Researcher: The target is a DUF1476 domain-containing protein from a Rhodospirillales bacterium.

Target sequence: MVGFHKASKTQEHKHKVQEDLEFKAVARRNKLAGLWAAELLGLIGHAAMDYAKSVVHADFEEKGDEDVVRKLAQDLEGKADHQTIRQKLAEFLHIARKEVHEENKS

Starting design, a minibinder: NKKKKLKKLKKLFEEFLEALKESLADAKEIYQEMVKIAEETDDPEAQEIVEEAFDEFWRALFGDEDQ

This is the structural model for those sequences.
Amino acid sequence: MVGFHKASKTQEHKHKVQEDLEFKAVARRNKLAGLWAAELLGLIGHAAMDYAKSVVHADFEEKGDEDVVRKLAQDLEGKADHQTIRQKLAEFLHIARKEVHEENKS
Amino acid sequence: NKKKKLKKLKKLFEEFLEALKESLADAKEIYQEMVKIAEETDDPEAQEIVEEAFDEFWRALFGDEDQ
């Protein structure tokens, strides 16, 4: 019983850490996408960061009703289509997972 | 009652800060409740609390960019 509880707590802790890392990766993906979109919109400095914050914030308010793709498509009308946006989000997620994983290595 | 909603919002902010240390998904759920209450309160202080919560959330997610 004690060994089982130990193993169960270790697996629960590892699962919880993995959930938080994926949460961070998705949030970082949204930040990267926001900065990319800000560049296309001609935003610089703090305005670019403010836009990236709005993209991250939009995903936090969303409970399956709206998503980042829809916001980016609306904001980037005439500059990037849905297919390009989806490709960029996938690329940014890959990068974000690497970055978050490297930050957790220590 | 505005005072009652502000008191609840401040309590939720404390719970949100604790959740940031434990589970980002749980923190997000508390944050969403805070946003709802702030919209109902229609008070600048409520909006300031929500903005502070988002700043803390941002810091927990990205760390070195909260300067």

The complexes are computer models, so every binding outcome is a prediction rather than a measurement.

Is binding impaired by A25S+Y31F?

Modeller: Yes, it is predicted to be impaired, so the starting design stays. Binder Y31 hydrogen-bonds to and rests against target H57. Phenylalanine lacks the hydroxyl and lies against target F60 instead. S25, like the alanine, only grazes the target. Even with a new salt bridge from binder D26 to target K16, the pair falls short, and neither replacement can be singled out.

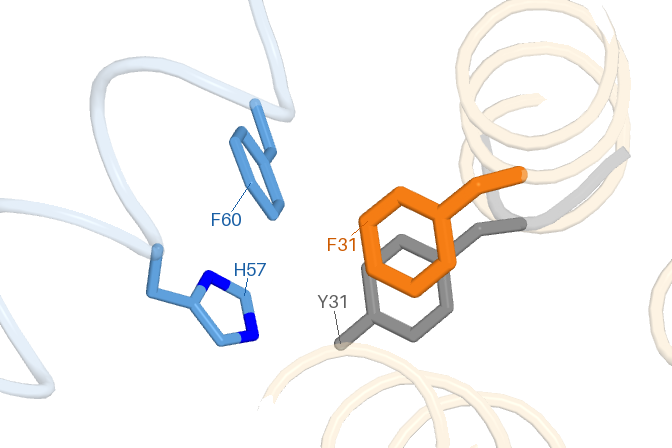
Y31F near target H57 and F60, with the old side chain gray, the new one orange and target residues blue. Only one of the repeated predictions is pictured each time, with dashes for its possible hydrogen bonds; a bond that most other predictions lack is treated as absent in the text.

Researcher: If the K28H+E29K+E39R+V50K variant were made, would it lose grip on the target?

Modeller: No, its predicted grip tightens, making it the best design so far. H28 keeps the lysine's packing against target F23 and F60 and adds a hydrogen bond to the F60 backbone. Binder positions 39 and 50 previously made no lasting contact. Now R39 forms salt bridges with target E61 and E62, and K50 with E61, while K29 stays free. Positive charge facing this acidic patch plausibly helps, though the replacements share the credit. Elsewhere, binder D26 and D55 pair with target K16 and K53, and binder Y31 leaves target H57.

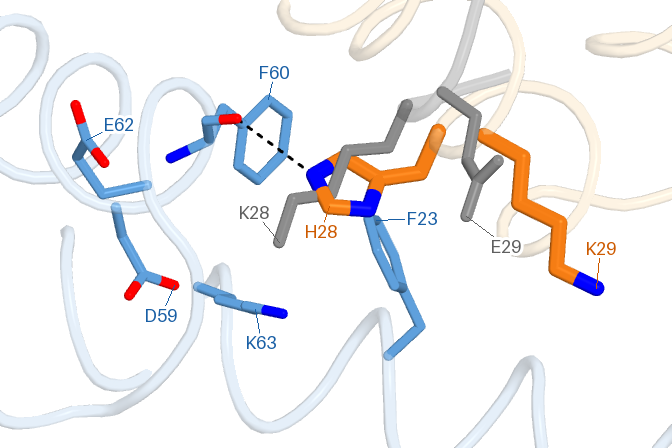
K28H and E29K, with target F23, D59, F60, E62 and K63.

Researcher: Building on that, is S23D+K50E affinity-enhancing, affinity-reducing or neutral?

Modeller: Affinity-reducing in the prediction. Binder S23 only brushes the target, whereas D23 puts a negative charge beside target D20. E50 trades the salt bridge with target E61 for a hydrogen bond to target H57. Both replacements bring acids toward acidic surfaces, so repulsion is a reasonable explanation.

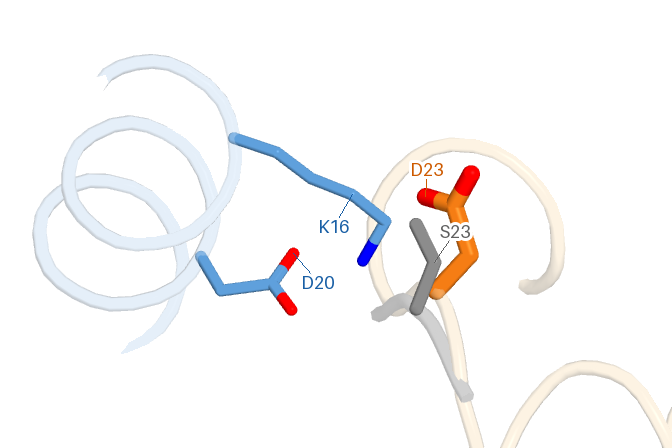
S23D, with target K16 and D20.

Researcher: Would you expect K50R+F54H+F57A+F62A to help this binder engage the target?

Modeller: No, it should hinder engagement severely. The prediction yields no reliable bound arrangement, so the new contacts are unknown. Beforehand, the phenylalanines of the binder's third helix cover a broad surface: F54 lies on target K53, V56, H57 and F60, F57 on target F23 and F60, and F62 on target A27, R28 and K31. Stripping out so much nonpolar surface probably matters more than exchanging one positive residue for another.

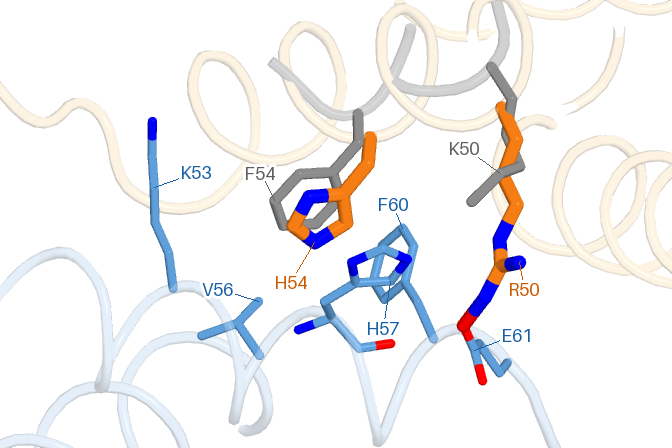
F54H and K50R, with target K53, V56, H57, F60 and E61.

Researcher: Does E22H+R39K+F57R+Q67K impair binding?

Modeller: Yes, predicted binding is far worse. Binder R57 still lies against target F23 and F60, but places a charge on the rings that phenylalanine covered, a likely cost. K39 keeps the salt bridge to target E62 and loses E61. Binder positions 22 and 67 make little or no contact either way. The hydrogen bond from binder H28 and the salt bridge from binder E65 to target K31 also disappear.

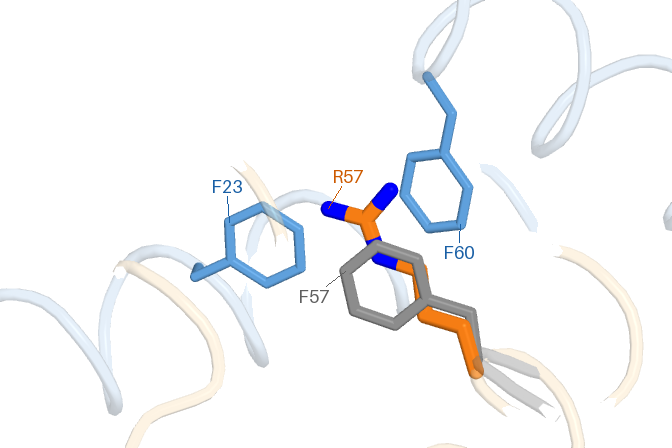
F57R, with target F23 and F60.

Researcher: Would the Q32E+K50R+E51M+Q67Y variant lose grip?

Modeller: Yes, its modelled grip loosens. R50 preserves the salt bridge to target E61, and Y67 gains contact with target H46. However, M51 gives up the glutamate's hydrogen bond to target H57, and E32, though barely in contact, adds negative charge near the target's acidic patch. Either could contribute.

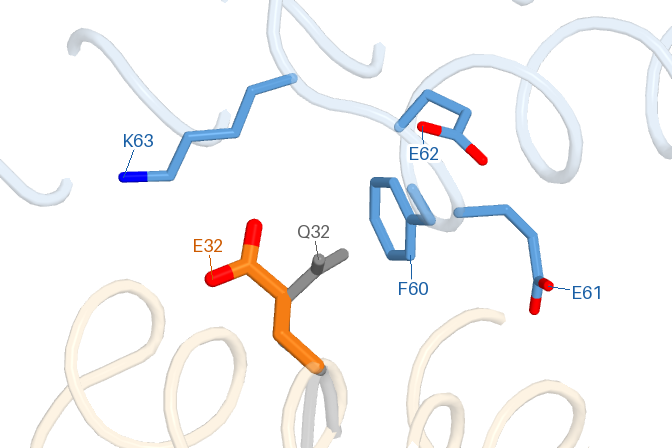
Q32E, with target F60, E61, E62 and K63.

Researcher: How would you classify A25R+Q32I+K50V+E51Q?

Modeller: As affinity-reducing, by prediction. Binder A25 nestles against target E19, with a backbone hydrogen bond to D20. Arginine exchanges that close fit for a salt bridge to E19. V50 and Q51 lose their links to target E61 and H57, and I32 hardly reaches the target. The salt bridges from binder D26 and D55 also go, so the new pairing apparently cannot cover the losses.

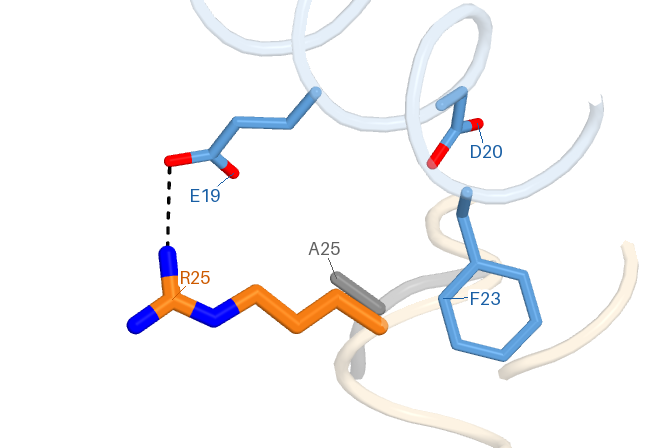
A25R, with target E19, D20 and F23.

Researcher: Should A25E+F62A help engagement?

Modeller: No, it is expected to hinder it. Binder E25 sets a negative charge next to target E19, where alanine fitted snugly. Shrinking binder F62 abandons target A27 and R28 and leaves only a glancing contact with K31. Repulsion and lost packing are both plausible causes.

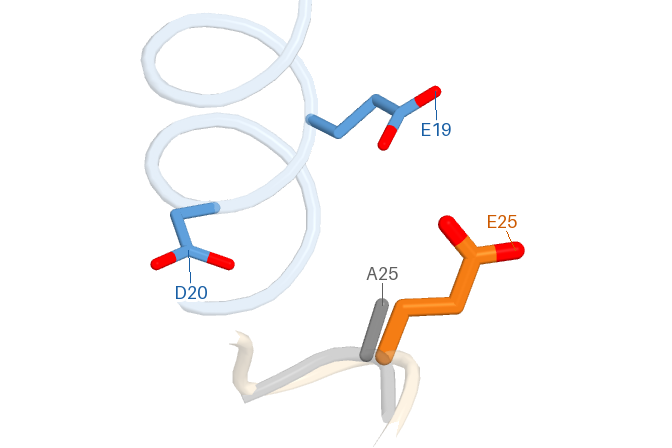
A25E, with target E19 and D20.

Researcher: Is binding impaired by L24P+F57L?

Modeller: Not at all, it is predicted to be enhanced, and this becomes the best design so far. Binder P24 keeps the leucine's packing on target D20, F23 and K24, although its backbone can no longer donate a hydrogen bond to D20. Proline often suits the beginning of a helix, and it may steady this one. Next door, binder S23 gains a hydrogen bond to target D20, and A25 settles against target D20 and F23. Binder L57 still covers target F23 and F60, so an aromatic ring seems unnecessary there. Either replacement could be responsible for the gain.

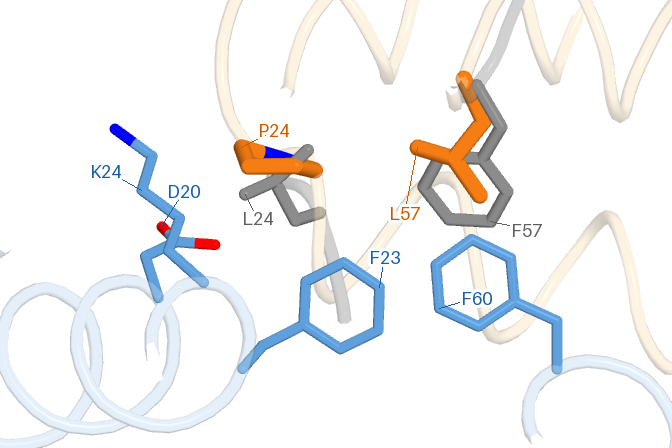
L24P and F57L, with target D20, F23, K24 and F60.

Researcher: With those carried forward, would K3R+L6I+Y31F+E65D loosen the grip?

Modeller: No, the predicted grip stays about the same, and the best design so far stands. Binder positions 3 and 6, in the first helix, remain off the interface. F31 keeps the tyrosine's packing on target F60 and E61 without its hydrogen bond to E61. The shorter D65 retains a salt bridge with target K31 but loses R28. Those lost polar contacts appear dispensable here.

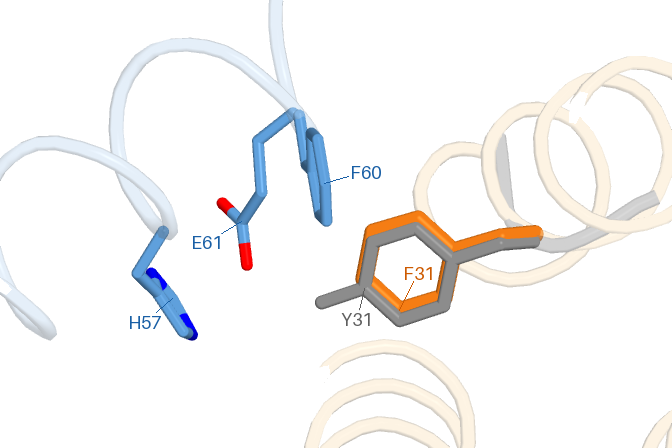
Y31F, with target H57, F60 and E61.

Researcher: Is D26N+K50L affinity-enhancing, affinity-reducing or neutral?

Modeller: The prediction is affinity-reducing. Each replacement removes a charge and its salt bridge: binder D26 with target K16, and binder K50 with target E61. N26 only skims the surface, and L50 makes no lasting contact. Binder Y31 also loses target E61, and binder E51 its hydrogen bond to target H57, suggesting that K50 may help organize this polar cluster.

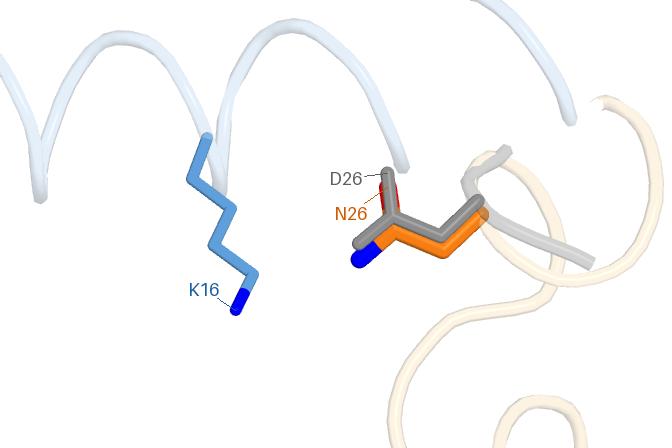
D26N, with target K16.

Researcher: Would you expect A25S+E40A to help engagement?

Modeller: No, predicted engagement is about the same. Binder S25 reproduces the alanine's packing on target E19, D20 and F23 and its backbone hydrogen bond to D20. Serine is probably small enough for the same space. Binder position 40 has no lasting contact before or after.

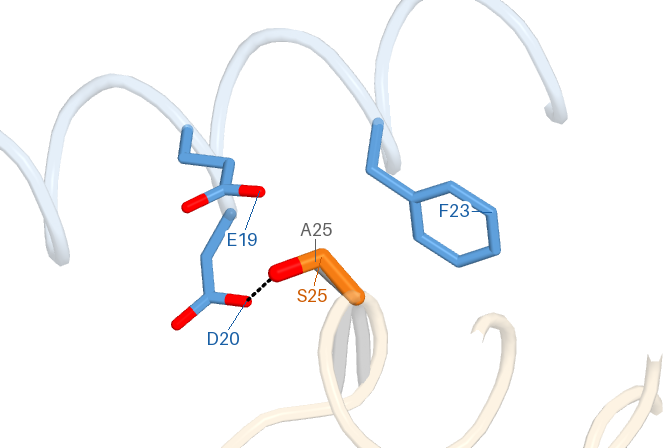
A25S, with target E19, D20 and F23.

Researcher: Does L17R+A25S impair binding?

Modeller: No, binding is predicted to be roughly preserved. Binder position 17 stays clear of the target. S25 loses the packing on target E19 but holds target D20 and F23, again suggesting that this design tolerates serine there.

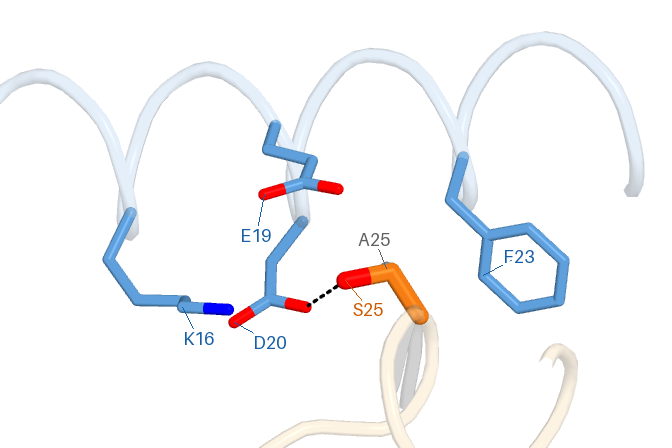
A25S, with target K16, E19, D20 and F23.

Researcher: If the F54Q+W58Y+L61M+E65Y variant were made, would it lose grip?

Modeller: Yes, its computed grip loosens. Q54 hydrogen-bonds to target H57 and E61 but surrenders the phenylalanine's packing on K53, V56 and F60. Y58 keeps target K53 and V56 and adds H57, yet misses K31 and M49, which tryptophan reaches. M61 exchanges target F60 for A27, and Y65 loses the salt bridges to target R28 and K31. The new hydrogen bonds seem a poor substitute for broad nonpolar coverage.

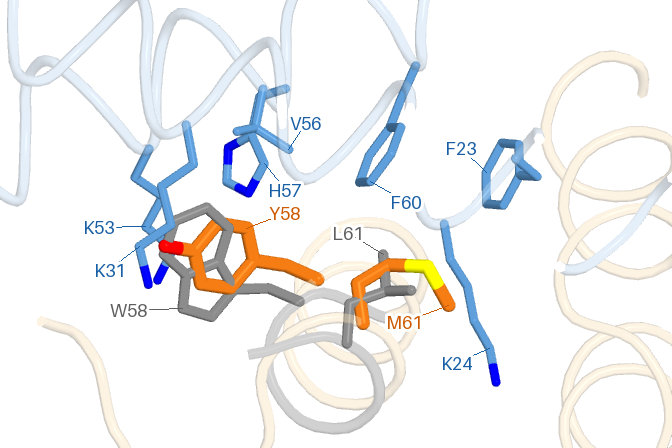
W58Y and L61M, with target F23, K24, K31, K53, V56, H57 and F60.

Researcher: How would you classify Y31I+F54Y+F62W+E65K?

Modeller: Affinity-reducing, according to the prediction. I31 loses target E61 and scarcely meets F60. Y54 gains a hydrogen bond to target E61 but leaves K53 and V56. W62 touches the same target residues as the phenylalanine. K65 makes no lasting contact, and its positive charge is a poor match for target R28 and K31. Reduced packing and the charge reversal could each contribute.

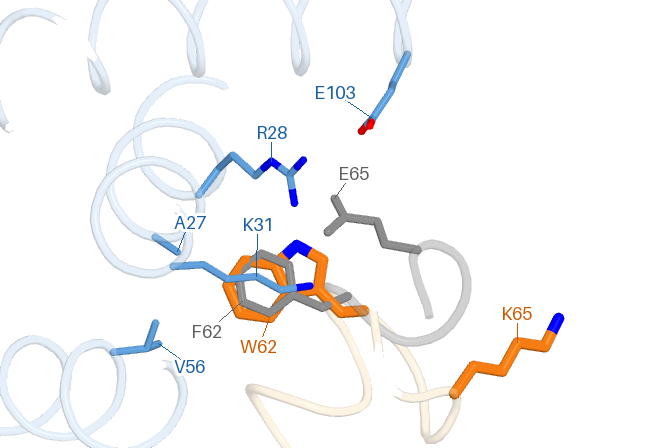
F62W and E65K, with target A27, R28, K31, V56 and E103.

Researcher: Should Y31H+W58D help the binder engage?

Modeller: No, it should hinder engagement greatly. Binder W58 spans target K31, M49, K53 and V56, whereas the small, charged aspartate touches only K53. Binder H31 also loses target E61 and barely reaches F60. Losing the tryptophan's large surface is the likelier cause, though the pair does not isolate it.

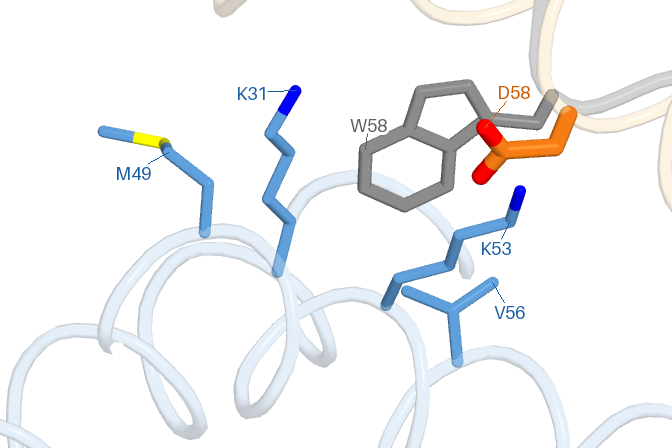
W58D, with target K31, M49, K53 and V56.

Researcher: Is binding impaired by K7A+K29R+Y31F+E65D?

Modeller: No, predicted binding is about the same. Binder position 7 is off the interface. R29, like the lysine in the best design so far, pairs with target E19 while lying near the positive K16. F31 again packs on target F60 and E61. This time D65 has no lasting contact, which suggests the salt bridges from binder position 65 are not essential.

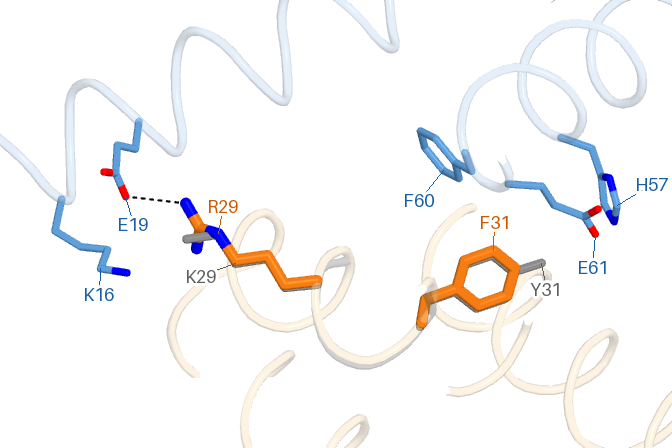
Y31F and K29R, with target K16, E19, H57, F60 and E61.

Researcher: Which design is best overall, and what does this target want?

Modeller: The best carries K28H+E29K+E39R+V50K and L24P+F57L. Its predicted binding is far better than the starting design's, and its interface is modelled with confidence.

Final sequence: NKKKKLKKLKKLFEEFLEALKESPADAHKIYQEMVKIARETDDPEAQEIKEEAFDELWRALFGDEDQ

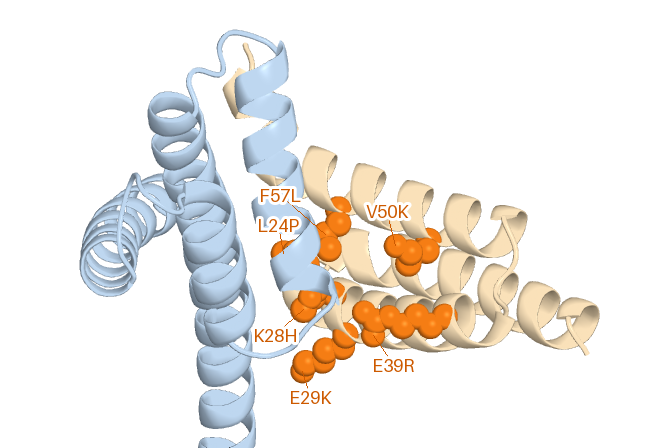
The whole final complex, with the target pale blue, the binder pale orange and side chains that differ from the start as orange spheres.

Modeller: The predictions favor a broad nonpolar face on the binder's third helix. Binder F54, L57, W58, L61 and F62 together cover target F23, A27, M49, V56 and F60, along with neighboring lysines. On the second helix, they favor proline at binder position 24, alanine or serine at 25, histidine at 28 reaching the target F60 backbone, and tyrosine or phenylalanine at 31.

Around that core, they favor complementary charges: binder R39 and K50 toward the target's E61 and E62 patch, lysine or arginine at 29 toward target E19, and binder D26 and D55 toward target K16 and K53. Binder E51 offers a hydrogen bond to target H57, and an acid suits binder position 65, though its salt bridges look optional.

Because the replacements come in groups, these individual preferences are inferences. The predictions argue against alanine or polar replacements in the third helix's nonpolar face, bulky charged residues at binder position 25, new acids facing target E19, D20 or E61, and removing the positive charge at binder position 50.